The target was TsaE, the tRNA threonylcarbamoyladenosine biosynthesis protein from Porphyromonas.

Target sequence: MSAIKWGEDKAIVYGLDEISTVAKFLLNELGDTSVWLFDAPMGAGKTTLIKDLCHSLGVTEVTSSPTFAIVNEYHTDRGDAVYHIDAYRLETHDDLRNIGATDYLHSGDYCFVEWPALFIPFLPEKTARLRIEVDGDQRRLTLLDEATPFIYDPR

Starting minibinder sequence: MKLSKEEARELYEELIEIALELAEVTKEYQRRAYEEGDEEAKEIYLRLYAIKQALRRVILEVKAQ

Predicted starting complex, target first:
């Protein structure tokens, strides 16, 4: 069984069959940070990774990307909230205002955010910024510093 | 900084509205920069990104009032 660990440049390389192992590794490494931002293209496996993160936190509910609600709220087996936020369908600032994103992002509960660029002004001080790049059957996940701009947009 | 609670709340709300508009404007430049390879849009996006980060810091300071 291969060990998942940070390589140079704060990156890990993994296959889709290793996503559950990556989720556990990331929670061990980044557990002090509640807001996680995923800068990744469509099909990169970010939703599957978020599902595995929720499962590792003790969420037993069926999880999926939010559709019309933008935010799904789950609860762990200890009663803590976990939020999955997906900005894919946000088109206007009225949409962003209506979801009350600031409340979720500042709650102290885990927030896993897909397509995070719209949320930058609303972020708490501490966040984990994760880029996933696709190379065939492999994925490269990199922990970004704050100065690195997000590059993926849902269109 | 010597803002009353009401002044801080009003400023916070105004800054949130600015952030919402900025997020909307920035989205198109991000798309053009990285999906179309538009170098001029990329330059604009990078400047807007820096403005978004500066705005975030001001919003956090006002919220702490």
């Amino acid at each position: 069984m291969s060990a998942i660990k940070w390589g140079e440049d704060k990156a890990i390389v993994y296959g889709l069959d290793e996503i559950s192992t990556v989720a556990k590794f990331l929670l061990n490494e980044l557990g002090d940070t509640s807001v996680w931002l995923f800068d990744a293209p469509m099909g990169a496996g970010k939703t599957t990774l978020i599902k595995d993160l929720c499962h590792s936190l003790g969420v037993t509910e069926v999880t999926s990307s939010p559709t019309f609600a933008i935010v799904n709220e789950y609860h762990t087996d200890r009663g803590d909230a976990v939020y999955h936020i997906d900005a894919y369908r946000l088109e206007t600032h009225d949409d962003l205002r209506n979801i009350g994103a600031t409340d979720y992002l500042h709650s102290g509960d885990y927030c896993f955010v897909e397509w995070p660029a719209l949320f930058i002004p609303f972020l708490p001080e501490k966040t984990a910024r994760l880029r996933i790049e696709v190379d065939g059957d492999q994925r490269r996940l990199t922990l970004l510093d704050e100065a690195t701009p997000f590059i993926y947009d849902p269109r | 900084m010597k803002l009353s609670k009401e002044e801080a709340r009003e400023l916070y709300e105004e800054l949130i509205e600015i952030a919402l508009e900025l997020a909307e404007v920035t989205k198109e430049y991000q798309r053009r920069a990285y999906e179309e390879g538009d170098e001029e849009a990329k330059e604009i996006y990078l400047r807007l990104y820096a403005i978004k980060q500066a705005l975030r810091r001001v919003i956090l300071e006002v919220k702490a009032q």

All structures were computed, and each reported change in binding reflects how a prediction model rated the interface, not a measurement.

The first candidate, Arg56Trp in the binder's second helix, ranked far worse than the starting design. Arg56 had rested against target Pro121 and Leu123, hydrogen-bonded to the backbone from Leu123 to Glu125, and formed a salt bridge with Glu146. The variant could not be placed reliably, plausibly because a rigid, neutral ring cannot reproduce that polar network.

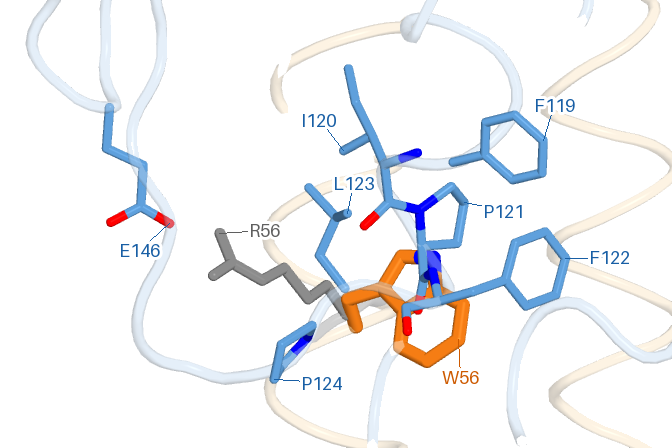
Arg56Trp overlaid on the earlier pose near target Pro121, Leu123 and Glu146, with the old side chain gray, the new one orange and target residues blue. In every panel, a dashed line is a polar contact in that particular model; some don't hold up in repeat predictions, and the text doesn't count them.

Tyr49Arg, on the same helix, was expected to reduce affinity sharply. The tyrosine had lain against target Ile120, Thr148 and Pro149, with hydrogen bonds to Arg129 and the Thr148 backbone. Arginine gave no dependable complex; it probably suited neither the largely nonpolar patch nor the nearby positive charge.

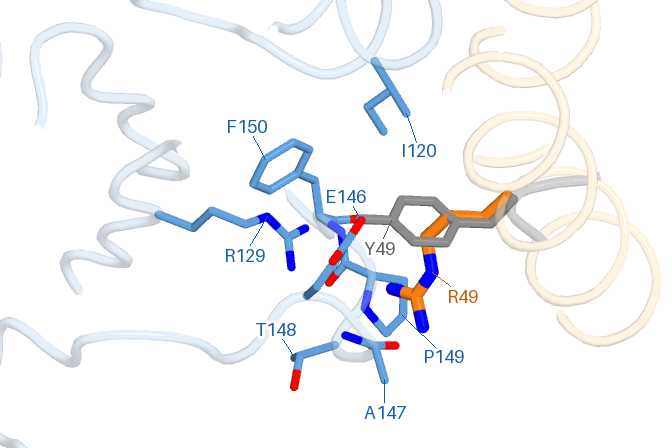
Tyr49Arg overlaid on the earlier pose, with target Ile120, Arg129 and Pro149.

Arg56Met came out far behind in the prediction, and its binding position was uncertain. Methionine is flexible and can mimic arginine's hydrocarbon stem, so the loss suggested that the charged tip mattered, with its bonds to the target's backbone and Glu146.

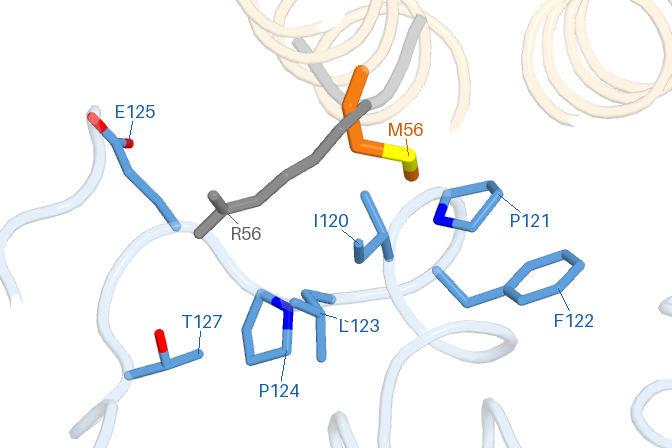
Arg56Met beside target Pro121, Leu123, Pro124 and Glu125.

With Tyr49Lys, the design ranked much worse. No trustworthy arrangement emerged, but a thin, charged chain was presumably a poor substitute for a broad ring over target Ile120 and Pro149.

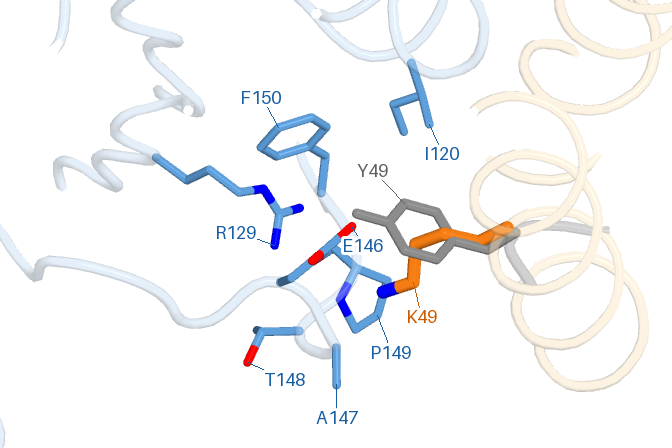
Tyr49Lys superimposed on the earlier pose, with target Ile120, Arg129 and Pro149.

Ala19Lys, in the binder's first helix, was expected to reduce affinity greatly. The alanine's methyl group had sat against target Pro121 and Phe122. Lysine left the docking unresolved and was likely too long and too polar for that spot.

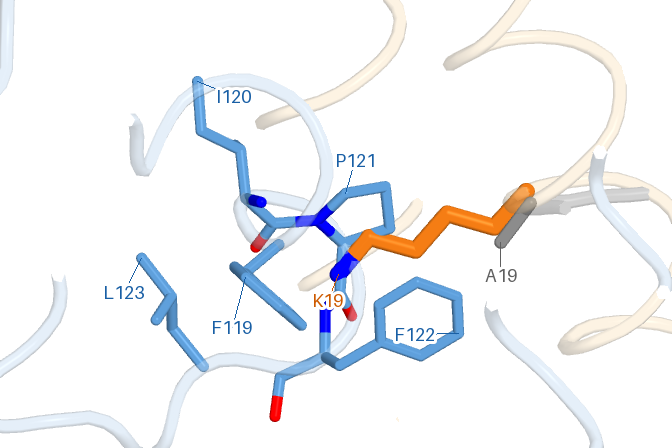
Ala19Lys overlaid on the earlier pose near target Pro121 and Phe122.

Ala19Asn ranked worse than the starting design. It also lacked a reliable placement, suggesting that even a modest, uncharged polar group fitted against target Pro121 and Phe122 less well than alanine.

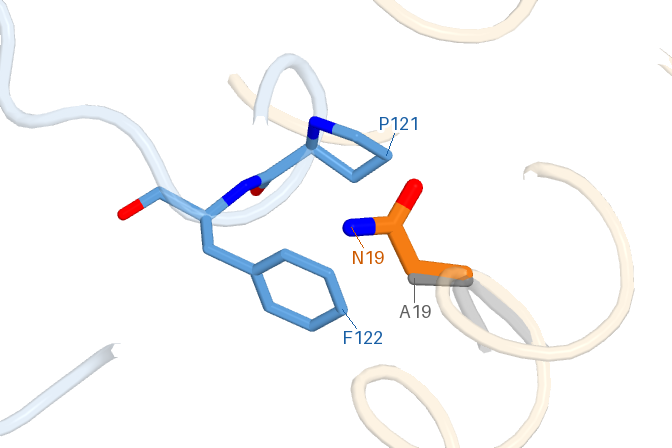
Ala19Asn superimposed on the earlier pose beside target Pro121 and Phe122.

Gln30Tyr, further along the first helix, came out ahead in the prediction and became the current lead. Glutamine had touched target Asp153 and hydrogen-bonded to the Tyr152 backbone. Tyrosine bonded to the target's Ile151 backbone instead and leaned on Ile151 and Pro154, so it may have helped by adding nonpolar contact while keeping a polar anchor. Elsewhere, binder Lys27 met target Arg155, and binder Arg56 drew near the like-charged target Arg129.

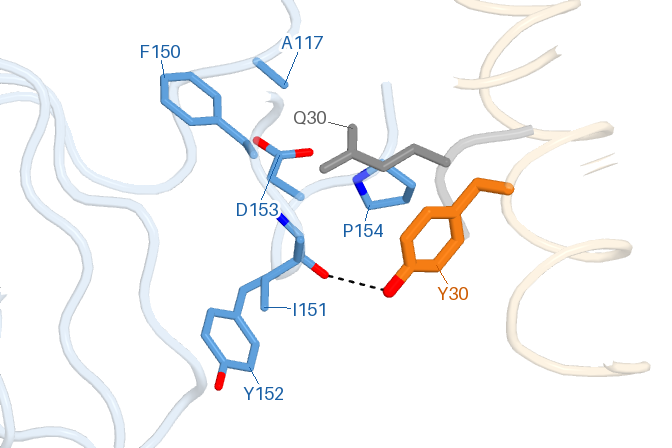
Gln30Tyr with target Ile151, Tyr152, Asp153 and Pro154.

Ala23Glu fell far behind the current lead in the prediction. This first-helix alanine had touched target Arg155 in the lead, and Leu118 at the start. Despite the prospect of pairing with that arginine, glutamate yielded no credible complex, perhaps for lack of room for a larger, charged group.

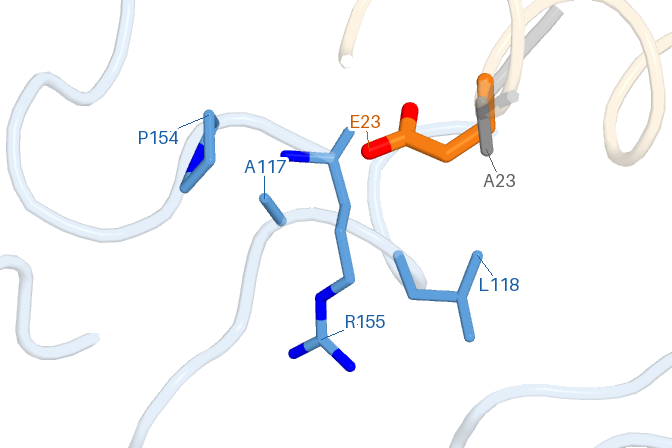
Ala23Glu overlaid on the earlier pose near target Leu118 and Arg155.

Lys52Ala, in the second helix, was expected to enhance affinity greatly and joined Gln30Tyr in the current lead. Lysine had contacted target Ile120 and bonded to the Arg155 backbone, whereas alanine nestled against Ile120 and Pro121. On the first helix, binder Leu20 gained target Arg97 and Phe122, and binder Glu24 replaced Glu17 as the hydrogen-bond partner of target His93. Binder Glu13 lost its salt bridge to target Arg97. Removing a long, charged chain may have let both helices settle more favorably.

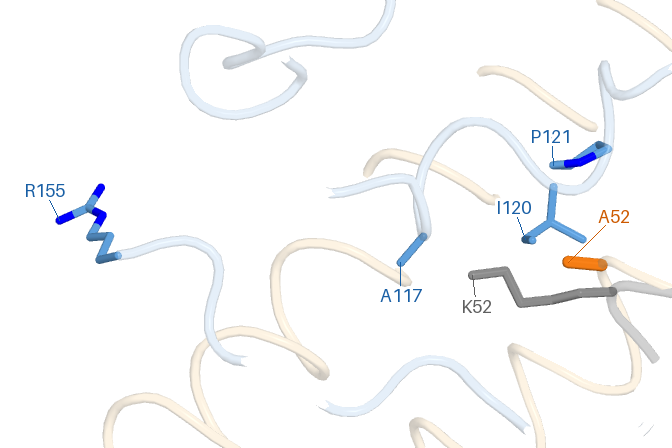
Lys52Ala with target Ala117, Ile120, Pro121 and Arg155.

Leu55Glu ranked worse than this new lead. The second-helix leucine had pressed against target Pro121, which glutamate only grazed, and binder Leu20 lost touch with target His93. A carboxylate was probably a poor partner for the nonpolar proline ring.

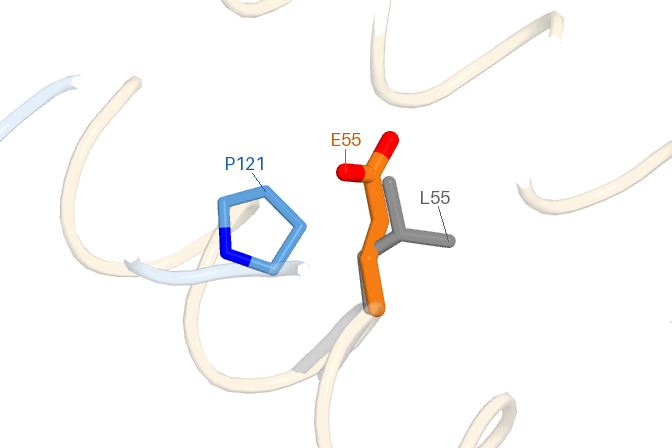
Leu55Glu next to target Pro121.

The swap Glu17Tyr was expected to reduce affinity. The first-helix glutamate had formed a salt bridge with target Arg97, while the neutral tyrosine hardly reached it. Losing the charge pair was the simplest explanation, although binder Tyr30 also lost packing against target Ile151 and Tyr152.

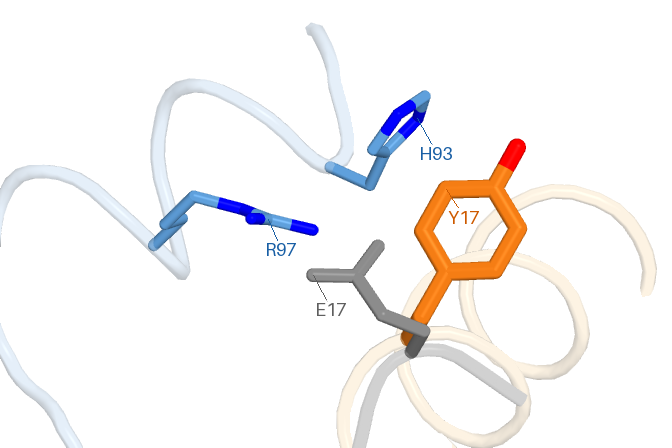
Glu17Tyr with target His93 and Arg97.

Next door, Ile16Val came out behind in the prediction. Isoleucine had leaned on target Phe122, and valine, one carbon smaller, only brushed it. Reach apparently mattered here as well as hydrophobicity.

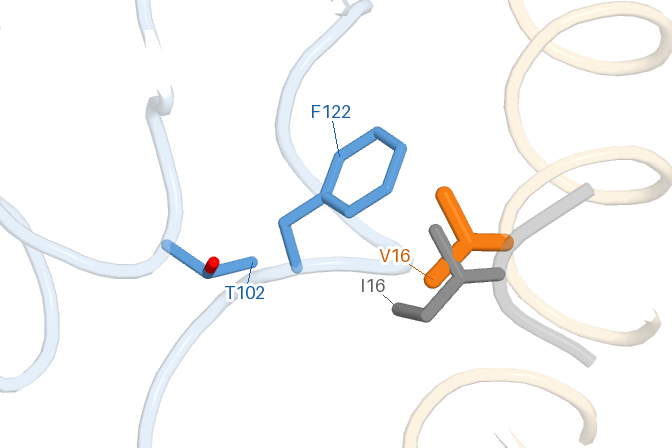
Ile16Val near target Thr102 and Phe122.

Leu20Gln, midway along the first helix, ranked worse. Leucine had fitted among target His93, Leu96, Arg97 and Phe122. Glutamine kept all but His93, while binder Ala52 parted from target Pro121. The amide filled similar space but likely paid a price for leaving water to lie beside leucine and phenylalanine.

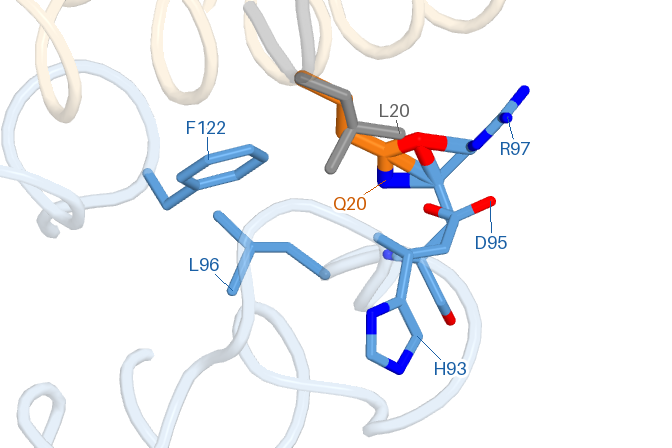
Leu20Gln among target His93, Leu96, Arg97 and Phe122.

Tyr34Met left predicted affinity about unchanged and was not carried forward. Near the end of the first helix, methionine met target Ile151 as tyrosine had, suggesting that this contact needed nonpolar surface but not necessarily a ring.

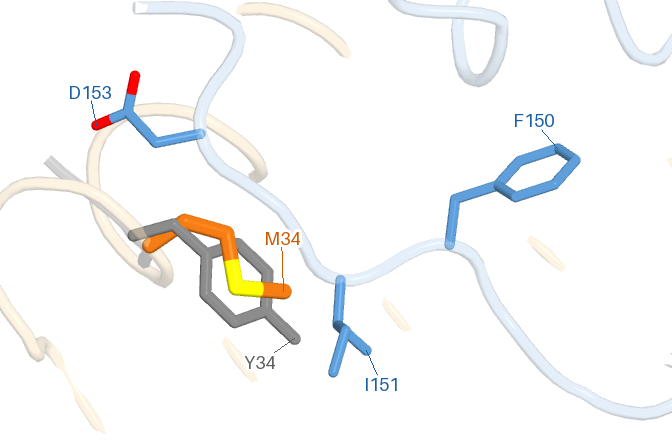
Tyr34Met with target Phe150, Ile151 and Asp153.

Arg56Glu ranked far worse than the current lead. Arginine had still been bonding to the backbone of target Pro124 and Glu125 and pairing with Glu146. The variant had no convincing binding position, consistent with glutamate being unable to donate those hydrogen bonds and repelling the acidic partner.

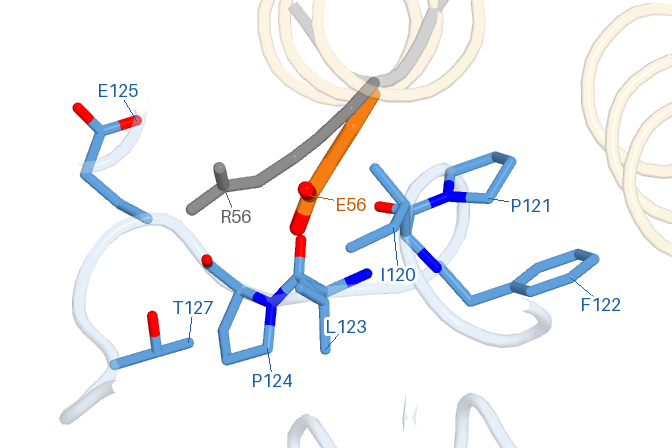
Arg56Glu overlaid on the earlier pose beside target Pro121, Pro124 and Glu125.

Glu24Asn came out roughly level in the prediction, so the lead stood. The first-helix glutamate had hydrogen-bonded to target His93, whereas asparagine merely skimmed Thr92 and His93. That bond seemed dispensable, as did a salt bridge from binder Arg57 to target Glu146 that also disappeared.

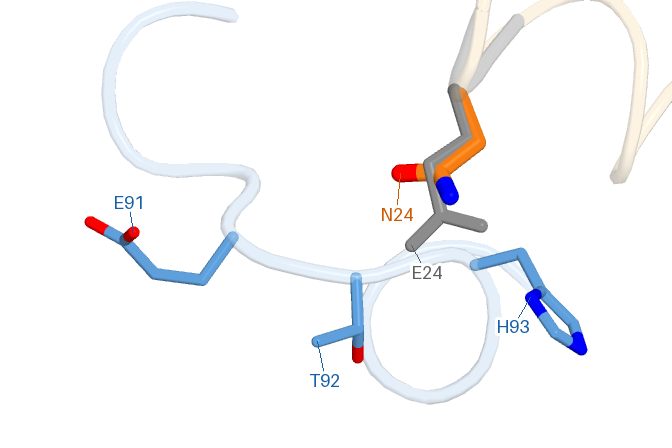
Glu24Asn near target Glu91, Thr92 and His93.

Leu60Gly, late in the second helix, was expected to reduce affinity substantially. Leucine had covered target Pro124 and Glu125, but glycine made no lasting contact, and binder Tyr49 lost its packing against target Thr148. Both the missing side chain and glycine's tendency to loosen helices could have contributed.

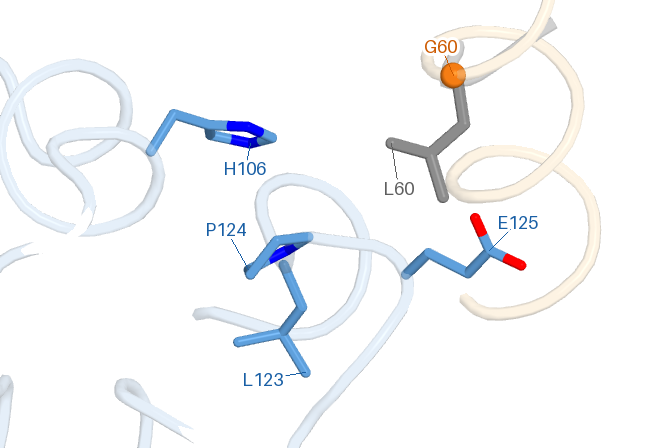
Leu60Gly with target His106, Pro124 and Glu125.

Tyr49Phe ranked better and was added to the current lead. The ring stayed against target Ile120, Thr148, Pro149 and Phe150, while the hydrogen bonds to Arg129 and the Thr148 backbone vanished with the hydroxyl. Binder Gln53 gained hydrogen bonds to target Arg129 and Glu146. The ring thus appeared to be what counted, and dropping the hydroxyl may have made way for the glutamine.

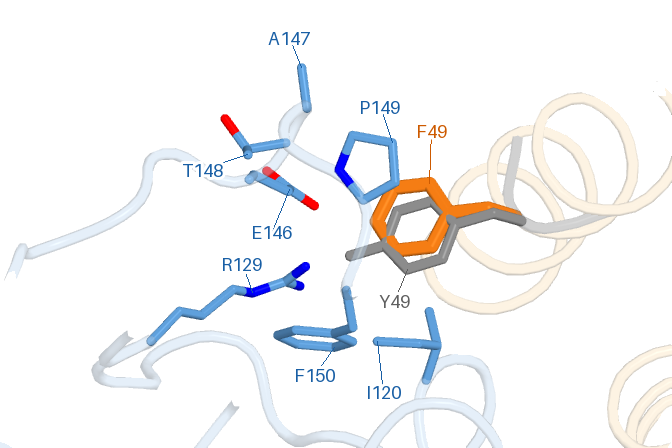
Tyr49Phe among target Ile120, Arg129, Glu146, Thr148 and Pro149.

Tyr30Leu ranked about the same as the current lead and was not kept. By then tyrosine lay along target Ile151, Tyr152 and Asp153 and bonded to the Tyr152 backbone. Leucine retained only the Ile151 and Asp153 contacts. Nonpolar bulk may have been enough, though a new salt bridge from binder Lys27 to target Asp153 could also have compensated.

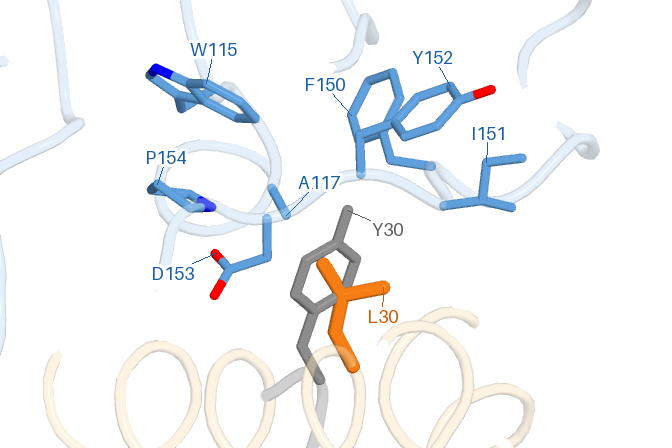
Tyr30Leu beside target Ile151, Tyr152 and Asp153.

The best design overall carried Gln30Tyr, Lys52Ala and Tyr49Phe. It ranked far better than the start, and its interface was predicted with confidence.

Final sequence: MKLSKEEARELYEELIEIALELAEVTKEYYRRAYEEGDEEAKEIYLRLFAIAQALRRVILEVKAQ

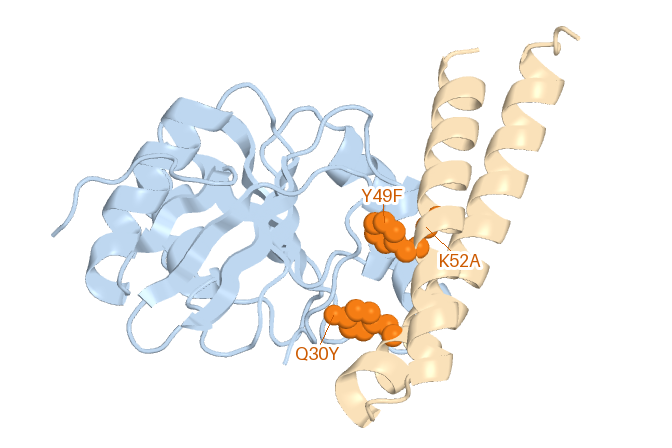
The whole final complex, with the target pale blue, the binder pale orange and the side chains changed from the start as orange spheres.

Taken together, the predictions favored a close nonpolar fit around target Ile120, Pro121 and Phe122. On the binder, that meant alanine at 19 and 52, with larger hydrophobic side chains at Ile16, Leu20 and Leu55. Alanine was also preferred at binder position 23, opposite target Leu118. Binder position 49 did best with an aromatic ring lacking a hydroxyl, and binder Leu60 supplied important cover for target Pro124 and Glu125.

The favored charge pairs were binder Arg56 with target Glu146, reinforced by backbone hydrogen bonds, and binder Glu17 with target Arg97. There was more freedom near target Ile151, where binder position 30 accepted tyrosine or leucine and 34 accepted tyrosine or methionine; binder position 24 tolerated asparagine. The predictions argued against replacing the binder's Arg56 or Glu17, trimming its Ile16 or Leu60, placing charges at 19, 23, 49, 52 or 55, or putting polar amides at 19 or 20.